Researcher: How does a binder grip a surface where glutamates, which are costly to strip of water, crowd around greasy side chains? That is the problem at this helix-and-strand site on the ribosomal processing cysteine protease Prp from Eubacteriales.

The target is: MIRVTVEKSNDTYVSFRSKGHAGYAPAGEDIVCAAVSALIITTVNSIETFTEDAMELKEDDGYLFFRFTGVVSAQTRLLMDSLVLGLSQIQESCDNKYLEVITKEV

The starting nanobody is: QVQLQESGGGLVQAGGSLRLSCTTSGFTDSIQVGSWFRQAPGEEREFVGAILLFFGNTYYADSVKGRFTISRDNAKNTFYLQMNSLKTEDTAVYYCAAATYISGRKGRPDFYSYWGQGTQVTVSS

Predicted starting complex, target first:
Amino acid sequence: MIRVTVEKSNDTYVSFRSKGHAGYAPAGEDIVCAAVSALIITTVNSIETFTEDAMELKEDDGYLFFRFTGVVSAQTRLLMDSLVLGLSQIQESCDNKYLEVITKEV
Amino acid sequence: QVQLQESGGGLVQAGGSLRLSCTTSGFTDSIQVGSWFRQAPGEEREFVGAILLFFGNTYYADSVKGRFTISRDNAKNTFYLQMNSLKTEDTAVYYCAAATYISGRKGRPDFYSYWGQGTQVTVSS
């Protein structure tokens, strides 16, 4: 199972964490892992490309974390809302078996 | 503390090729962006290109696009600048730089906290 934790403070995104493997199929054939990875990577690249917002990233096998180190722009909020929407749709389409998305207030 | 060291500079004929290396040491796990800048005498430092070390995305100044390629070898804590089709206008001191977070400000010198000492590239006609 992939566990996604999104941290917010007063409707402002603070951090994003993804940990685990979906376990839908073997590595290299797991379409749930591929879909989740594509959404996360596209979102990070979009923030870096379309905004001046700063992020610190950490990654390893089955792990991705990023946090905003400065001001979070309206454009970044929209991109993060899109990410959360897409991940929530994947979670629902897989009957909550392979992906869990949790949002926390901090 | 992060330290950067350039190597591979030298003299090359116009139309030739040269590969620069930037070796990082110290607190290397914190580095998110590697970049190359250059400075000709009497000029400001000019952005050449950057690489996001996690994702491998590369970005280039218009003056070098199509001729220069940035790559990395994360296992060696090294990133590279492959310079092809060199012109006399490419003559400069080349600096590598690094930052510990990613941002759309990667083309600006003041974004980077860590710098190498520079290596001379001279392109003769």

Modeller: The structures and binding outcomes here are all computed predictions rather than measurements, with designs compared by a model's score for the interface. Numbering is sequential along each chain, and swaps are always in the binder. The best design so far is the parent.

Researcher: What do F54Y and K106F do?

Modeller: Predicted affinity decreases. In the parent, binder K106 forms a salt bridge with target E48, while binder F54 only grazes target L57. The mutant has no reliable pose, but phenylalanine cannot replace lysine's charge, which is a plausible cost.

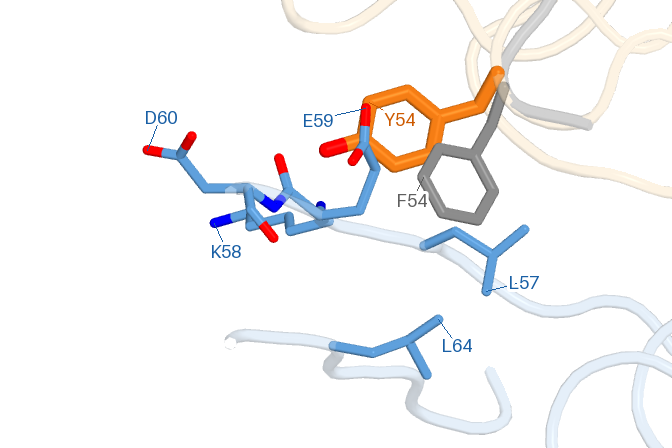
F54Y overlaid on the parent's pose near target L57, E59 and L64, with the old side chain gray, the new one orange and the target blue. Throughout, dashed lines are the polar contacts of just the one model drawn; the description keeps to bonds found in a majority of the models.

Researcher: And F55M with S103K?

Modeller: That pair is computed to be unfavorable. Binder F55 rests on target V44 and L57, and binder S103 hydrogen-bonds to the backbone of target E52. Either contact could suffer, though the mutant's placement is too uncertain to tell.

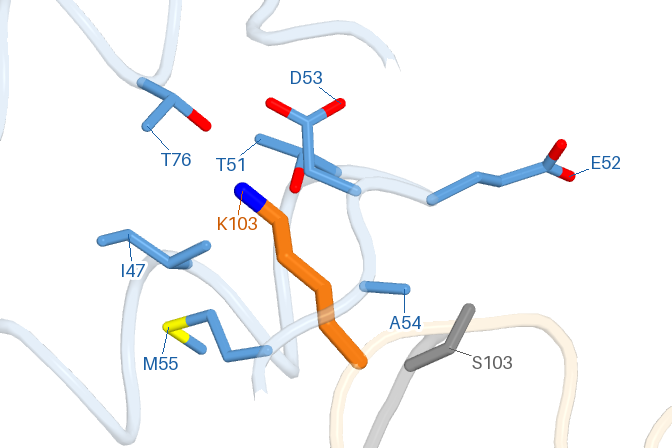
S103K overlaid on the parent's pose near target E52, D53 and A54.

Researcher: What about Q32N and Y101V?

Modeller: Predicted affinity increases greatly, and this mutant becomes the parent. In CDR1, the shorter N32 keeps the hydrogen bond to the backbone of target L57. In CDR3, Y101 lies against target E56, whereas V101 also reaches target A54, M55 and T69. Binder F54 now settles on target L57. Smaller side chains may allow a closer fit, but neither swap can be credited alone.

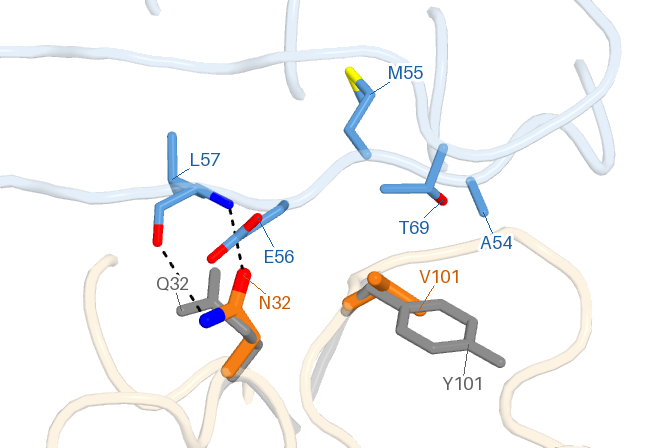
Y101V and Q32N beside target A54, M55, E56, L57 and T69.

Researcher: How do L52N and I102Y fare?

Modeller: They are far inferior by the score. Binder L52 only brushes target E48, but binder I102 lies against target M55 and pairs with it backbone to backbone. Tyrosine may be too bulky there, although no dependable pose shows this.

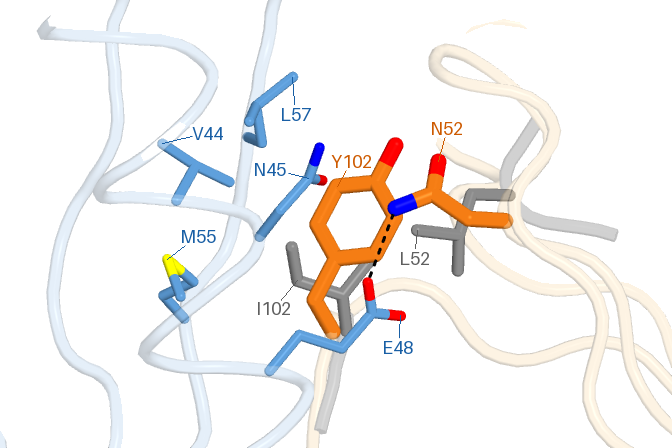
I102Y and L52N near target E48, M55 and L57.

Researcher: And G34V with V101E?

Modeller: The pair is predicted to be helpful, and both swaps carry forward. Binder E101 keeps valine's contacts with target A54, M55 and T69 and adds a hydrogen bond to that threonine, despite the like charge of target E56 nearby. Binder position 34 makes no stable contact before or after. In CDR2, F54 spreads onto target I41, V44 and L64 as binder F55 withdraws from much of that patch, so the benefit may be partly indirect.

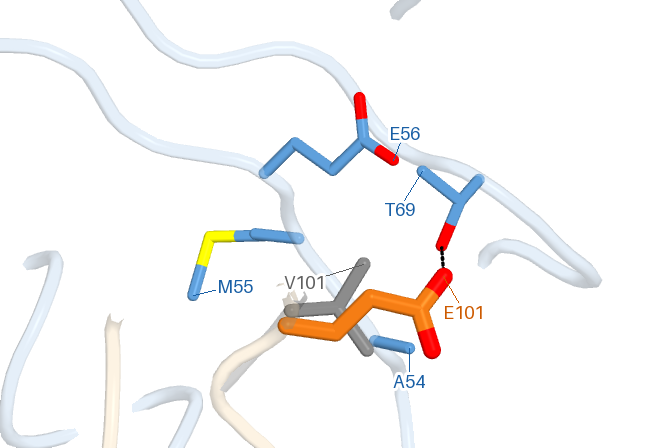
V101E beside target A54, M55, E56 and T69.

Researcher: What happens with L52T and F54L?

Modeller: Predicted affinity decreases. Leucine at binder 54 keeps target L57 and E59 but misses target I41, V44 and L64, suggesting that the broad ring fills this patch better. Binder T52 hardly reaches target E48, which also loses its salt bridge to binder K106.

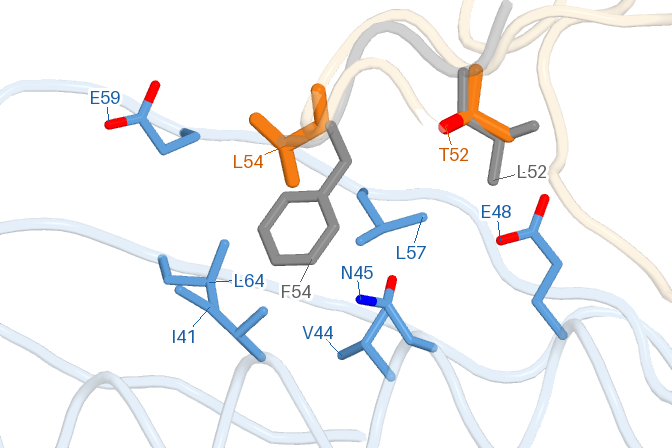
F54L and L52T among target I41, V44, E48, L57 and L64.

Researcher: And L52R with F111L?

Modeller: This mutant is inferior by the score. Binder R52 adds a salt bridge to target E48 and a hydrogen bond to target N45, but binder G104 loses its backbone bonds to target E48 and T51. Neither residue at binder 111 makes lasting target contact, so F111 may instead support CDR3's shape.

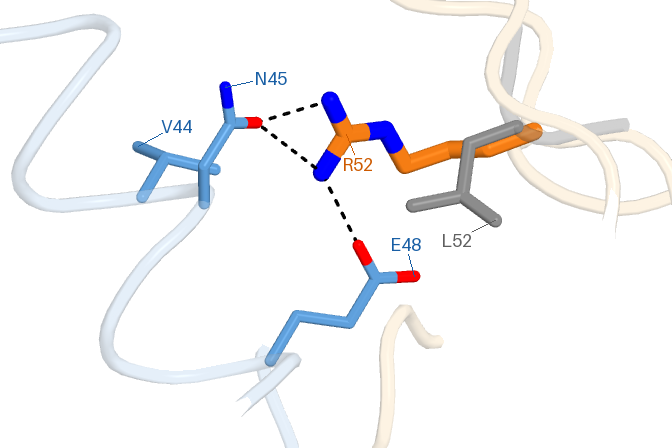
L52R beside target V44, N45 and E48.

Researcher: What about V33T and E101V?

Modeller: Together they are predicted to be harmless, with no real gain, so the parent stays. Binder V101 gives up the hydrogen bond to target T69 but removes the like charge beside target E56, perhaps an even trade. Binder position 33 has no steady contact either way.

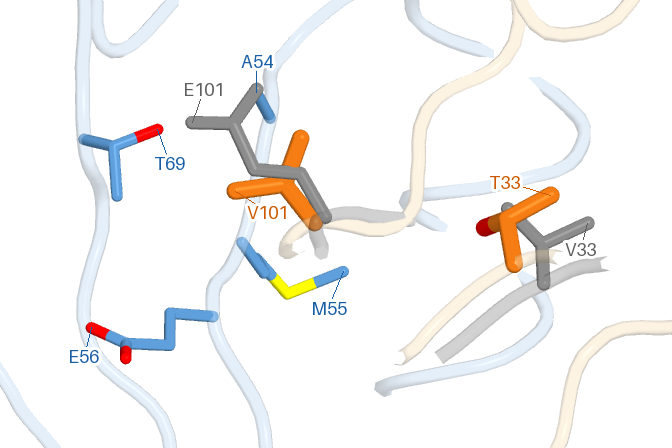
E101V and V33T, with target A54, M55, E56 and T69.

Researcher: How about F54I and N57L?

Modeller: They are computed to be unfavorable. Isoleucine at binder 54, like leucine, lets go of target I41, V44 and L64, so being hydrophobic seems insufficient. Leucine at binder 57 also cannot make asparagine's hydrogen bond to target N45.

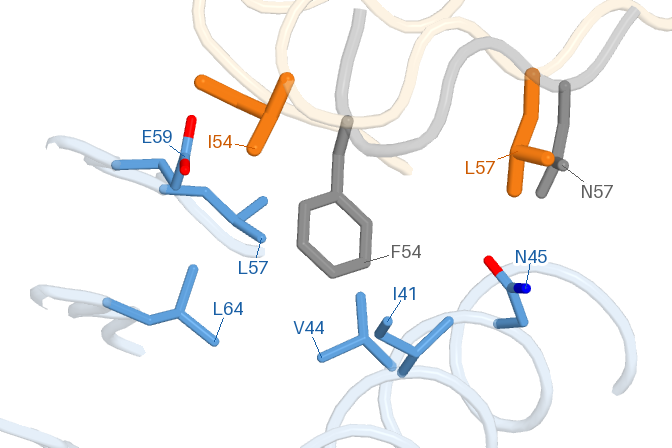
F54I and N57L near target I41, V44, N45 and L64.

Researcher: What if F54Y comes with S103R?

Modeller: Predicted affinity decreases. Binder Y54 keeps a ring yet loses target I41, V44 and L64, possibly because its hydroxyl suits that greasy patch poorly. Binder R103 lacks serine's bond to the backbone of target E52, and a new salt bridge from binder R105 to that glutamate apparently does not compensate.

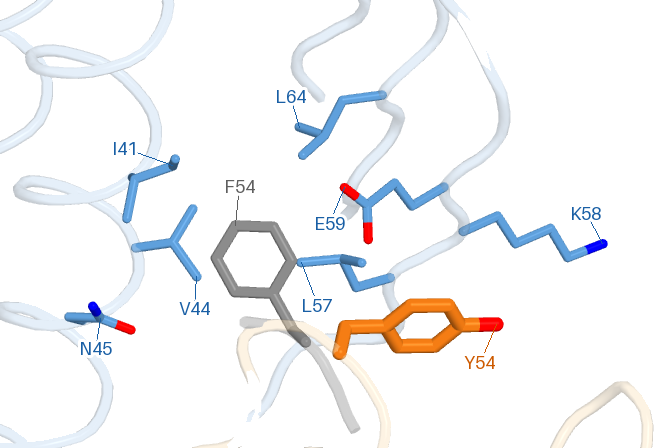
F54Y among target I41, V44, L57, E59 and L64.

Researcher: And F55Y with E101Y?

Modeller: The pair is predicted to be harmful. Binder Y55 touches target I41 just as phenylalanine does. Binder Y101 lies against target E56 but loses target A54 and the hydrogen bond to target T69, which fits the idea that a ring sits less snugly here.

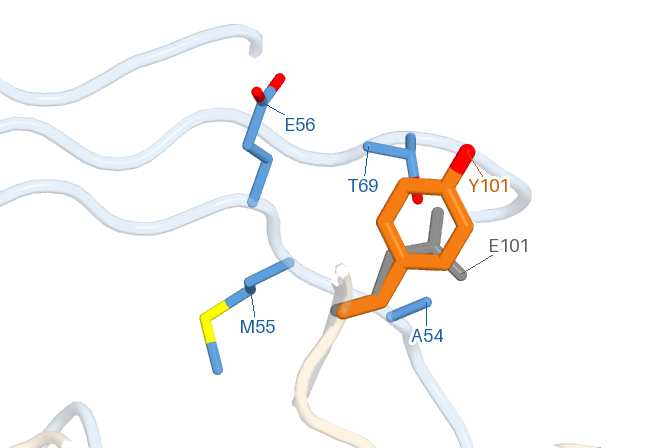
E101Y beside target A54, M55, E56 and T69.

Researcher: What do V33T and L52R do together?

Modeller: This mutant is superior by the score and becomes the parent. Where leucine merely leans on target E48, binder R52 forms a salt bridge, and it takes over from binder N57 in bonding to target N45. Binder T33 makes no steady contact, while binder T100 gains a hydrogen bond to target E56. Arginine suits this acidic spot, but each swap also appears in a mutant that brings no gain, so context seems to matter.

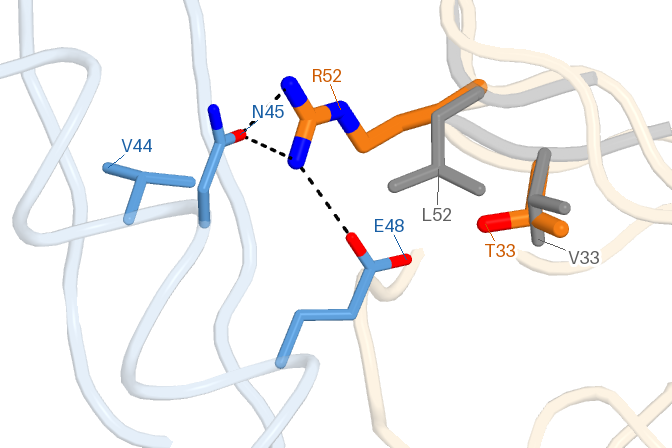
L52R and V33T, with target V44, N45 and E48.

Researcher: And N32Y with F54M?

Modeller: Predicted affinity decreases sharply. Binder M54 loses target I41, V44 and L64, echoing the other replacements for phenylalanine. Binder Y32 keeps the backbone bond to target L57 and now touches target E56, which loses its bond to binder T100. Either change could contribute.

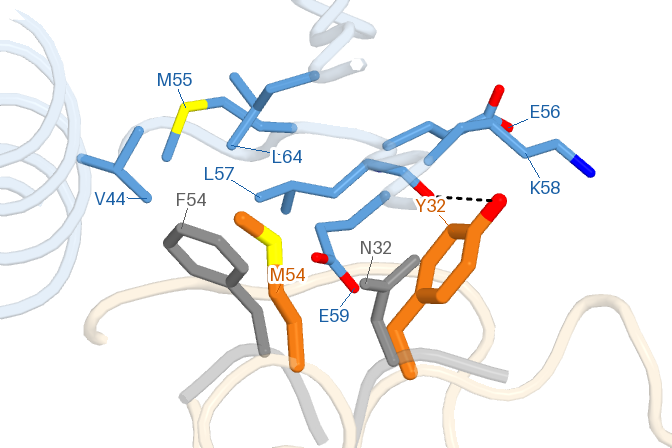
F54M and N32Y near target V44, E56, L57 and L64.

Researcher: What about R52I and K106Y?

Modeller: They are computed to be strongly unfavorable. Both parent residues form salt bridges with target E48, and their replacements scarcely reach it. Binder N57 recovers its bond to target N45, but leaving the glutamate without positive partners probably costs much more.

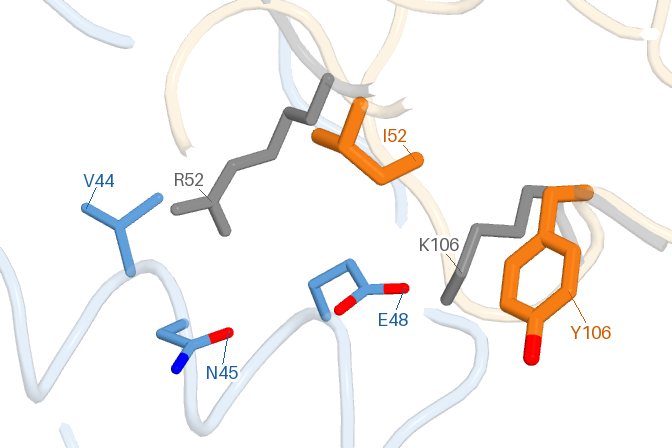
R52I and K106Y beside target V44, N45 and E48.

Researcher: How do Y59K and R105V fare?

Modeller: By the score, the mutant is far inferior. Binder Y59 lies against target E48 and hydrogen-bonds to it, whereas lysine finds no stable partner despite its charge. Binder V105 still touches target E52 but loses arginine's bond to its backbone. Positive charge seems useful only where the geometry allows pairing.

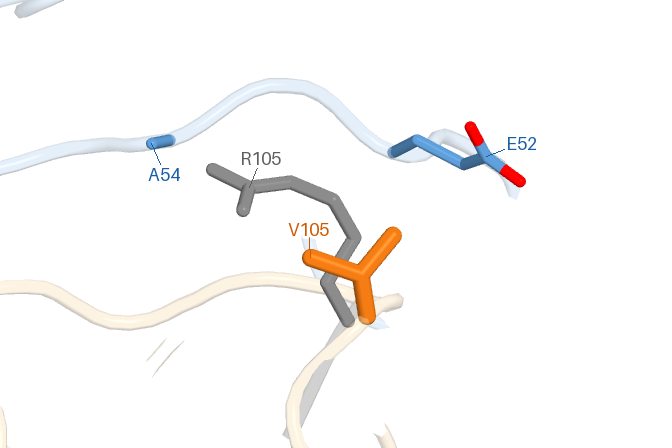
R105V beside target E52 and A54.

Researcher: And I102L with S103I?

Modeller: These swaps are predicted to be very harmful. Binder I102 sits against target E48 and L57 while bonding to the backbone of target M55, and leucine's different branching might disturb that fit. Isoleucine at binder 103 lacks the hydroxyl for bonding to target E52. Without a trustworthy pose, both explanations are tentative.

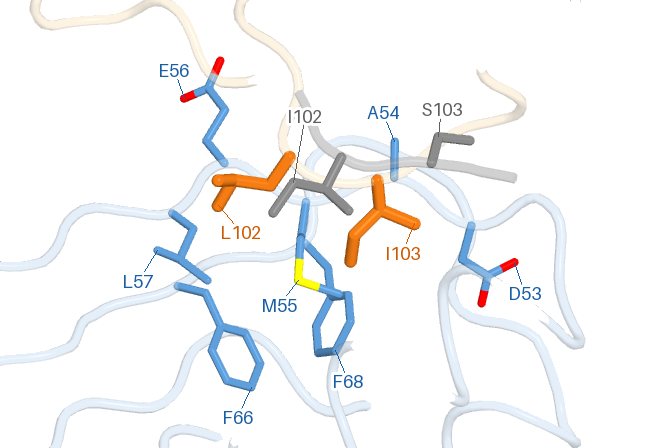
I102L and S103I overlaid on the parent's pose near target A54, M55 and L57.

Researcher: What happens with V34T and K106G?

Modeller: Predicted affinity decreases. Glycine removes the salt bridge from binder 106 to target E48, while binder 34 has no lasting contact in either form. The lost charge is the visible suspect, though threonine could act within the nanobody.

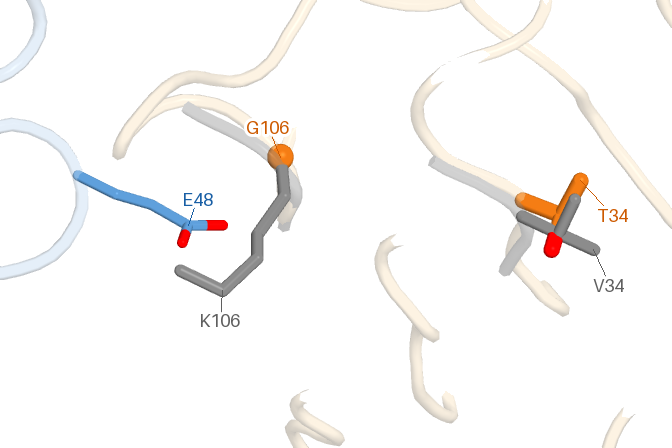
K106G and V34T, with target E48.

Researcher: And N32M with G104H?

Modeller: That combination is computed to be highly unfavorable. Binder M32 touches target L57 but cannot supply asparagine's hydrogen bond. Binder H104 keeps glycine's backbone bond to target E48, yet binder Y59 loses its hold on that glutamate, perhaps through crowding.

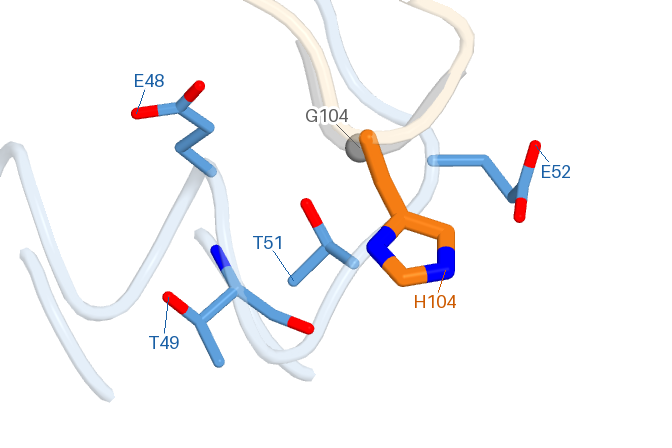
G104H near target E48, T49, T51 and E52.

Researcher: What about E101L and S103E?

Modeller: Predicted affinity decreases steeply. Leucine cannot reproduce the hydrogen bond from binder E101 to target T69, and glutamate at binder 103 would bring negative charge to where serine bonds with target E52. The mutant cannot be placed with confidence, so these reasons are inferred.

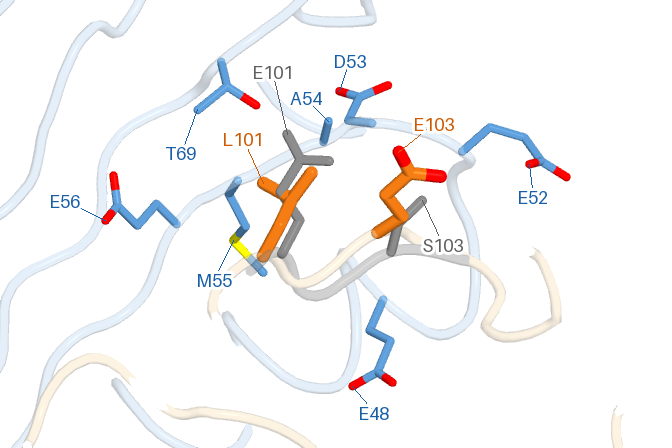
E101L and S103E near target E52, D53, A54 and T69.

Researcher: Which design is best overall?

Modeller: The one carrying Q32N, V33T, G34V, L52R and Y101E. It is far superior to the start by the score, and its interface is confidently predicted.

Its sequence is: QVQLQESGGGLVQAGGSLRLSCTTSGFTDSINTVSWFRQAPGEEREFVGAIRLFFGNTYYADSVKGRFTISRDNAKNTFYLQMNSLKTEDTAVYYCAAATEISGRKGRPDFYSYWGQGTQVTVSS

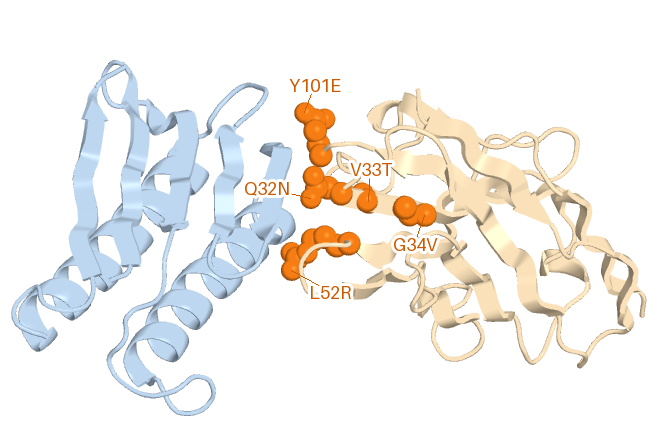
The whole final complex, with the target pale blue, the binder pale orange and side chains that differ from the start as orange spheres.

Researcher: So what does this target want from a binder?

Modeller: Since the swaps come in pairs, individual preferences are inferences. The predictions favor surrounding target E48 with positive and hydrogen-bonding partners, here binder R52, K106 and Y59. They favor phenylalanine at binder 54, covering the hydrophobic patch of target I41, V44, L57 and L64.

Along the target's strand, they favor a short amide at binder 32, valine or glutamate at binder 101, and isoleucine at binder 102, whose backbone pairs with target M55. Nearby, small binder residues S103 and G104 bond to the target's backbone, while binder R105 and R108 engage target E52.

The predictions argue against replacing binder F54, even conservatively, against tyrosine at binder 32, 101 or 102, against enlarging binder 103 or 104, and against taking away the partners of target E48.